Designing a minibinder against a Chitinophagaceae phosphohistidine phosphatase

The surface that the binder covers on this Chitinophagaceae phosphohistidine phosphatase is built largely from loops. It combines a positively charged cluster of arginines and lysines with polar groups, acidic side chains and small hydrophobic patches. The binder is a helical protein of 86 residues. Nothing here has been made or assayed: all structures and binding effects are computed.

Target sequence: MKQLIIVRHAKTNIDAPTDFERTLTEKGHNEADEMAQKLLHENIKLDAIISSNAVRALSTAKHFLKAYQHNGMLLNQSIIEAPELYNADVSTFFEVVEGLDDSIQSIALFSHNNGISEFAYKCSNYRNDIVPLPTCGMVGIQVNTESWQQFGTATKQFLFFYAPQKN

Starting binder: QEFKFFSKKNFSEAFDEYIDFIKEKGGASEEELAELEDPGLTPEERLLLAREYVREHKGSPGYKEAYNHLDILDEFVEDEREEEEQ

Predicted structure:
Amino acid sequence: MKQLIIVRHAKTNIDAPTDFERTLTEKGHNEADEMAQKLLHENIKLDAIISSNAVRALSTAKHFLKAYQHNGMLLNQSIIEAPELYNADVSTFFEVVEGLDDSIQSIALFSHNNGISEFAYKCSNYRNDIVPLPTCGMVGIQVNTESWQQFGTATKQFLFFYAPQKN
Amino acid sequence: QEFKFFSKKNFSEAFDEYIDFIKEKGGASEEELAELEDPGLTPEERLLLAREYVREHKGSPGYKEAYNHLDILDEFVEDEREEEEQ
Repeated sequence: MKQLIIVRHAKTNIDAPTDFERTLTEKGHNEADEMAQKLLHENIKLDAIISSNAVRALSTAKHFLKAYQHNGMLLNQSIIEAPELYNADVSTFFEVVEGLDDSIQSIALFSHNNGISEFAYKCSNYRNDIVPLPTCGMVGIQVNTESWQQFGTATKQFLFFYAPQKN
Repeated sequence: QEFKFFSKKNFSEAFDEYIDFIKEKGGASEEELAELEDPGLTPEERLLLAREYVREHKGSPGYKEAYNHLDILDEFVEDEREEEEQ
């Protein structure tokens, strides 16, 4: 049994030199911390954290990295950067996941709308009530396979959807 | 040449930049542009149509950058929704 956690980056600043360099707001940092704690409370260990290399996605993923390291629930101690997840469409998400080493049982993946929302939609058996993902929206998927190469055809089960509290 | 959204803008100004971007790259029909620019649409409705446009033009030059426009437009819609709920 494999587990996939799908996360859209947290809230960002609008003023930056480039789109790639947009940073998280204070609210965005708080969103990422909140969602990292919610994932820890699901008692899901992570073998790896994978992220788009855009600043906002990496920054969101770092909050999860720190929370998981602090709690001893992370196997791979560094974020795996996947540049192809920046500006990715849904097919790229499938390719990245299908290329994972089979020793990885659980992963969290960080990227951008709208591709990540389309990916979450397909992986959740076409749930309309969770998409489009809000900033730092998080979807948990149970994947019934022994091999990530079979991810596209594997039976998937929706576990949860969490989003930061609005206030 | 890298496209920039980045100034202190509201949804309307950001959406106009998206429209200018897709016009510059071509491929949009007059009907598609008229639909996107309908003055009666809410920001949420505009964003939904903008997403459909990018999906329908997937694979064309410049439309990967359009995903970045949609991502930030999403955040403006979220900001407006939160303001209305306060």

At the start, the binder's fifth helix presents acidic D71, E75, E78 and D79 to the cluster of target R8, K11, R22 and R56. Target residues are always labelled as such, and all others belong to the binder. Each mutant is built on and compared with the parent sequence, meaning the best design so far.

In the computational model, does N68E tighten or loosen the complex?

Prediction: It tightens the complex, and N68E is kept. In helix 5, N68 rests against target D19 and hydrogen bonds to target N87. Glutamate loses that bond and brings a negative charge close to target D19, which hardly explains a gain. The benefit may come from Y67, which now lies against target D89.

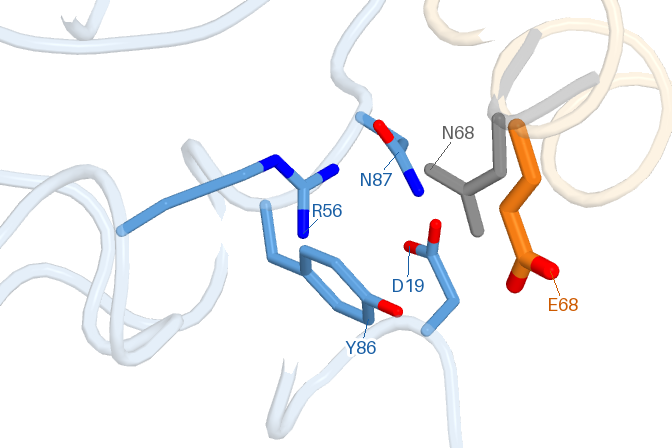
N68E near target D19, R56, Y86 and N87, with the old side chain gray, the new one orange and target residues blue. Here and below, any dashes link polar atoms that lie close in one sampled model; the text follows the consensus of the predictions, so the two can differ.

Is Y67H+E68M predicted to bind more tightly than the parent sequence?

Prediction: No, about as tightly, so the parent stays. Histidine keeps the tyrosine's contact with target N87 but loses target D89, while methionine touches target D19 without charge repulsion. New links include a salt bridge from R55 to target E118, so gains and losses may cancel.

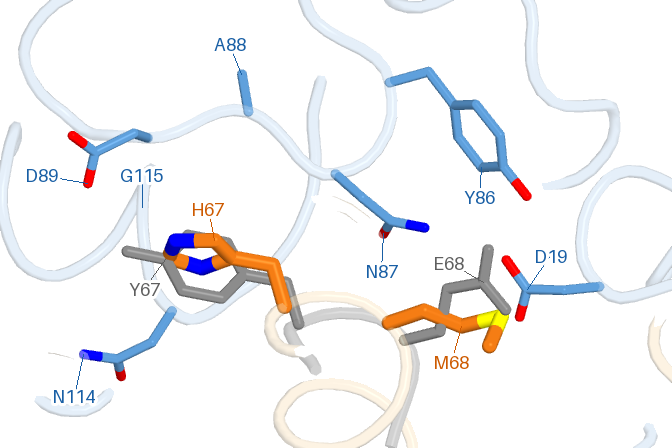
Y67H+E68M with nearby target residues including D19, N87 and D89.

Should we worry that V54A+K58R might wreck binding?

Prediction: No, binding is expected to improve, and both mutations are kept. Position 54 in helix 4 makes no lasting target contact with either side chain, and the loop arginine pairs with target E118 just as the lysine does. These contacts leave the gain unexplained.

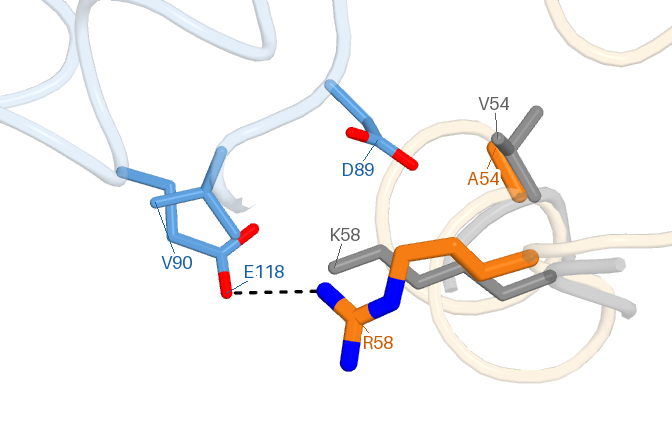
V54A+K58R with target D89, V90 and E118.

Does F5M tighten or loosen the modelled complex?

Prediction: Neither; it is about unchanged, and the parent stays. F5 in helix 1 leans on target P17, a contact that methionine gives up. This patch appears to contribute little.

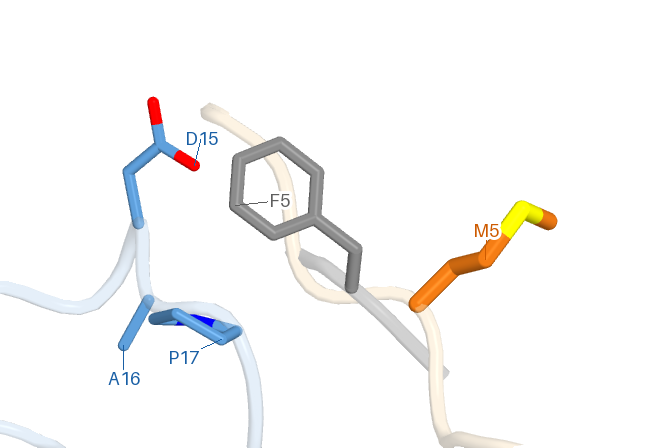
F5M beside target D15, A16 and P17.

Is F5L+D79S expected to bind more tightly than the parent sequence?

Prediction: No, less tightly, and the pair is dropped. Leucine also lets go of target P17. In helix 5, serine replaces the salt bridge from D79 to target K11 with a hydrogen bond, and E75 and E78 lose their bridges to that lysine too. Since F5M is tolerated, the lost charge is the likelier cause, though D79S is not tried alone.

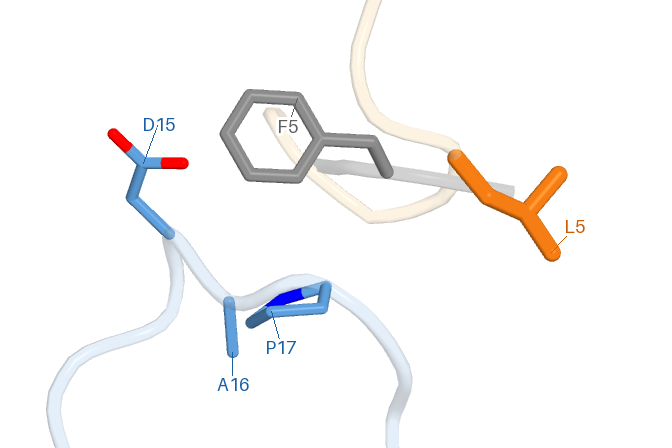
F5L beside target D15, A16 and P17.

Is there reason to fear that K4D+D74E harms binding?

Prediction: Yes, binding is predicted to worsen, so neither is kept. Position 4 in helix 1 holds no target contact before or after. In helix 5, the longer E74 retains the aspartate's links to target R8 and N113 and reaches target N114, but E78 loses contacts with target K11 and T135. The extra length may shift the helix unfavorably.

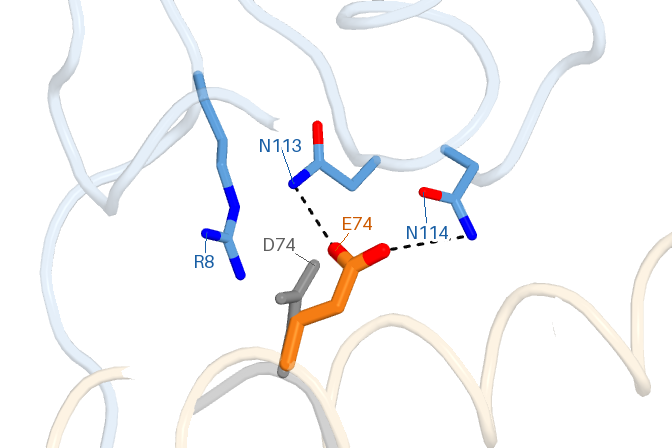
D74E with target R8, N113 and N114.

In the model, does E2V tighten or loosen the complex?

Prediction: Neither, and the parent stays. This loop position engages the target with neither glutamate nor valine, which fits its indifference.

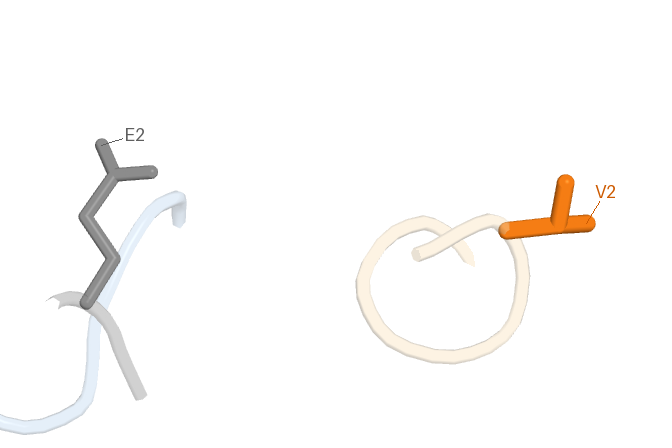
E2V, with the old binder laid onto the new pose and no target residue near enough to draw.

Does the I72T mutant have tighter predicted binding than the parent sequence?

Prediction: No, looser, and it is discarded. I72 in helix 5 sits against target I14, whereas threonine only grazes target I14, D19 and R22. A smaller, more polar side chain probably suits this spot less well.

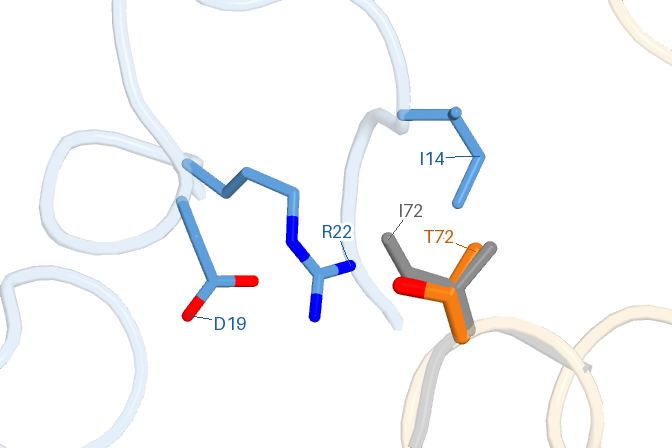
I72T with target I14, D19 and R22.

Should we be concerned that F3I+R55E might spoil binding?

Prediction: No, modelled binding is about the same, and the parent stays. Position 3 in helix 1 merely brushes target P17 either way. In helix 4, R55 skims target E118; glutamate moves against that like charge but gains a hydrogen bond to target N114, perhaps offsetting the repulsion.

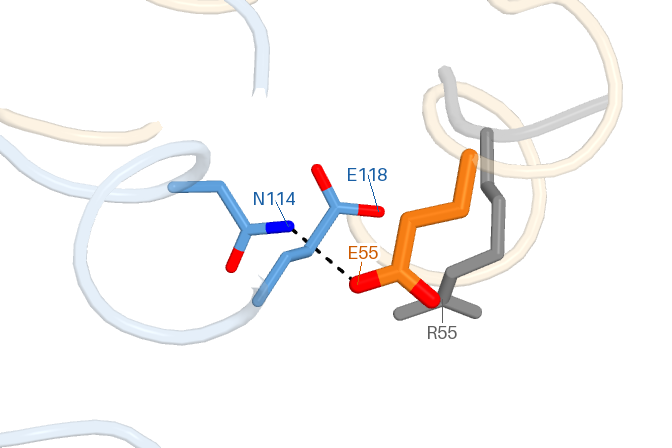
R55E with target N114 and E118.

Does I72A+D74N tighten or loosen the computed complex?

Prediction: It loosens it greatly, and the pair is dropped. The binder cannot be placed reliably, so its new contacts are unknown. Alanine shortens the side chain that meets target I14, and asparagine removes the charge paired with target R8, but their effects cannot be separated.

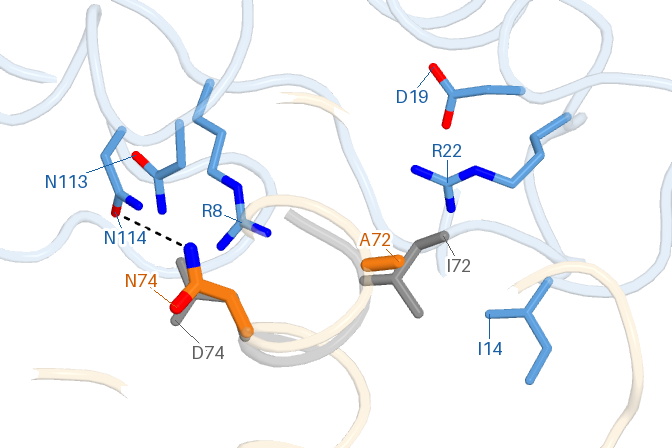
I72A+D74N with target residues including R8, I14 and N113.

Is D74S predicted to bind more tightly than the parent sequence?

Prediction: Yes, more tightly, and it is carried forward. Serine trades the salt bridge to target R8 for a hydrogen bond and still bonds to target N113. R51 and R55 gain bridges to target E118, although I72 leaves target I14 and E78 loses its bridge to target K11. Position 74 evidently needs no charge, and a small polar group may let the binder settle better.

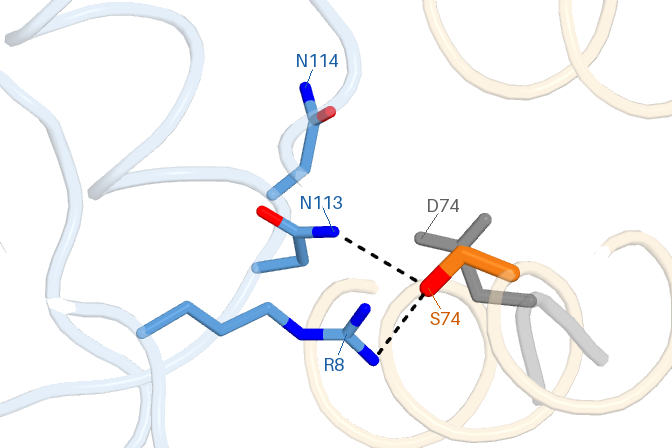
D74S with target R8, N113 and N114.

Need we worry about R51M+E85A?

Prediction: No, computed binding improves, and both are kept. In helix 4, methionine preserves the arginine's packing against target N114 and P132, while giving up the hydrogen bond to target N114 and the bridge to target E118. A nonpolar chain may suit the proline's surface better. Position 85 in helix 5 has no stable target contact in parent or mutant, but could share the credit.

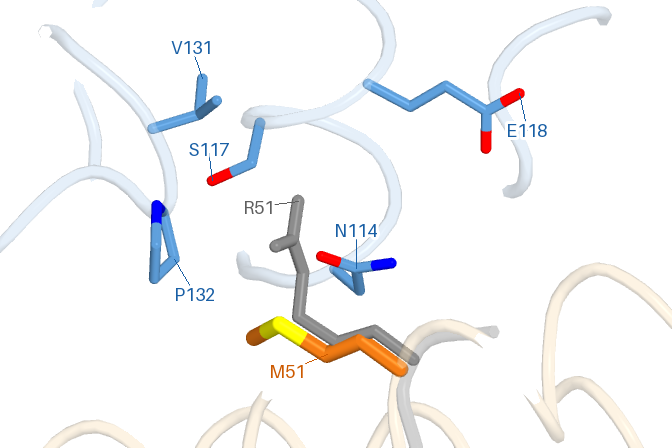
R51M with target residues including N114, E118 and P132.

In the model, does E35K+G59N tighten or loosen the complex?

Prediction: Neither, so the parent stays. Position 35 in helix 3 and loop position 59 remain uninvolved with the target. A new hydrogen bond from K64 to the backbone of target E84 brings no evident benefit.

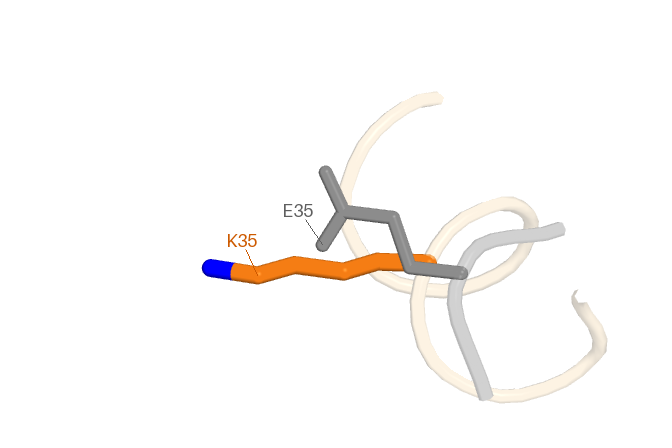
E35K, with no target residue near enough to draw.

Is D71Q expected to bind more tightly than the parent sequence?

Prediction: No, far less tightly, and it is rejected. D71 in helix 5 forms salt bridges with target R8, R22 and R56 and hydrogen bonds to target H9 and the backbone of target N113. The mutant has no dependable placement. Glutamine, longer and neutral, presumably cannot satisfy this positive pocket.

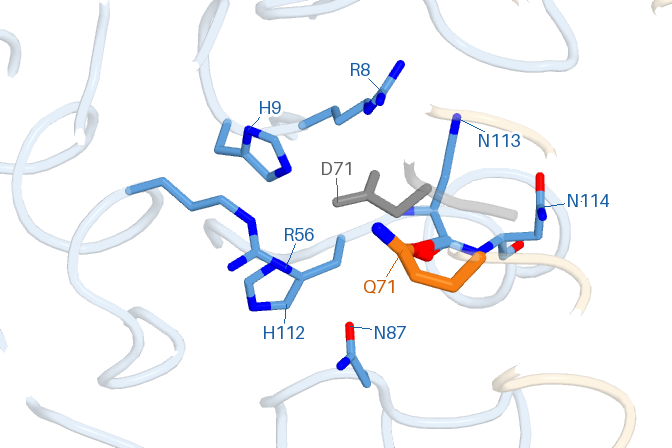
D71Q with target residues including R8, H9, R56 and N113.

Should we fear that S60E might damage binding?

Prediction: Yes, predicted binding is far worse, so serine stays. S60 lies in a loop without a persistent target contact, and the mutant's position on the target is uncertain. Contacts offer no explanation, though the loop's shape may depend on serine.

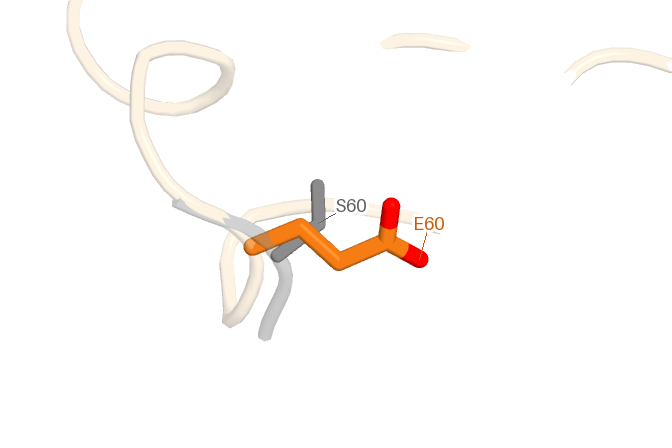
S60E, with the mutant laid onto the parent's pose and no target residue near enough to draw.

Does D16Q+F21Q tighten or loosen the modelled complex?

Prediction: It loosens it greatly, and neither is kept. Neither helix 2 position holds onto the target before or after, yet the contacts of Y67, E68 and E75 change. Losing the phenylalanine might disturb the fold supporting helix 5, although D16Q could also matter.

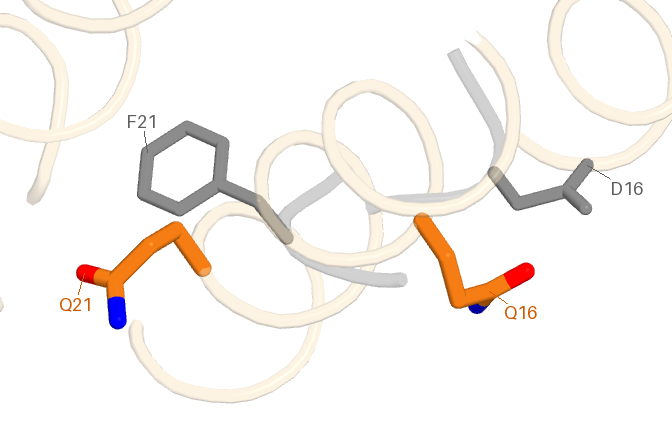
D16Q+F21Q, with no target residue near enough to draw.

Is E75W predicted to bind more tightly than the parent sequence?

Prediction: No, far less tightly, and it is dropped. E75 in helix 5 pairs with target K11 and R22 and hydrogen bonds to target T12. No trustworthy arrangement emerges for the mutant, but a bulky, uncharged ring is unlikely to reproduce that network.

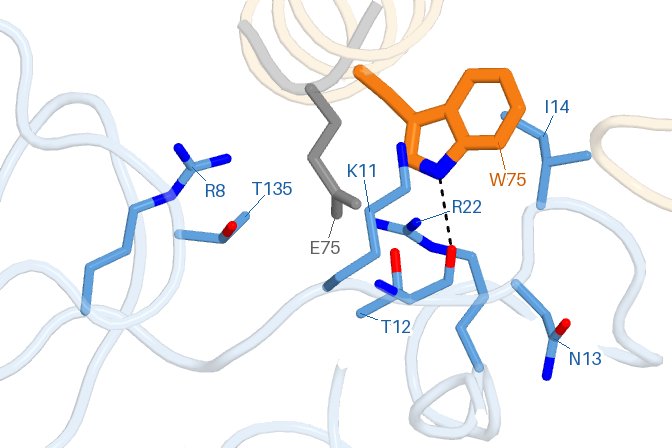
E75W with target residues including K11, T12, R22 and T135.

The best design overall carries N68E+V54A+K58R+D74S+R51M+E85A. Its predicted binding is far better than that of the starting binder, and its interface is modelled with confidence.

Final binder: QEFKFFSKKNFSEAFDEYIDFIKEKGGASEEELAELEDPGLTPEERLLLAMEYAREHRGSPGYKEAYEHLDILSEFVEDEREEEAQ

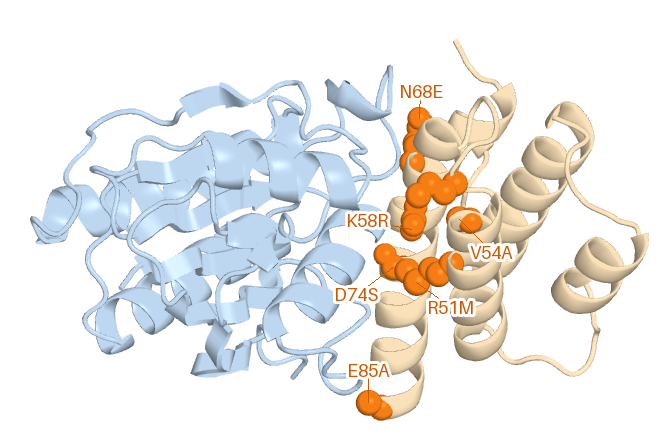
The final complex, with the target pale blue, the binder pale orange and side chains that differ from the start as orange spheres.

The predictions favor an acidic helix laid across the target's basic cluster. Its anchors are aspartate at 71, facing target R8, R22 and R56, and glutamate at 75, facing target K11 and R22. E78, D79 and E82 add bridges to target R8, K11 and K27, respectively. Position 74 does best with a small polar serine, and position 72 prefers isoleucine to threonine. Alongside, F76 covers target I14, M51 covers target P132, Y67 meets target D89, and R58 pairs with target D89 and E118, though M51 and R58 each arrive with a second mutation.

The models argue against neutral or bulky replacements at 71 and 75 and, less certainly, against lengthening the side chain at 74 or removing the charge at 79. They also favor leaving S60 and the D16 and F21 pair alone, even though these make no lasting contact with the target.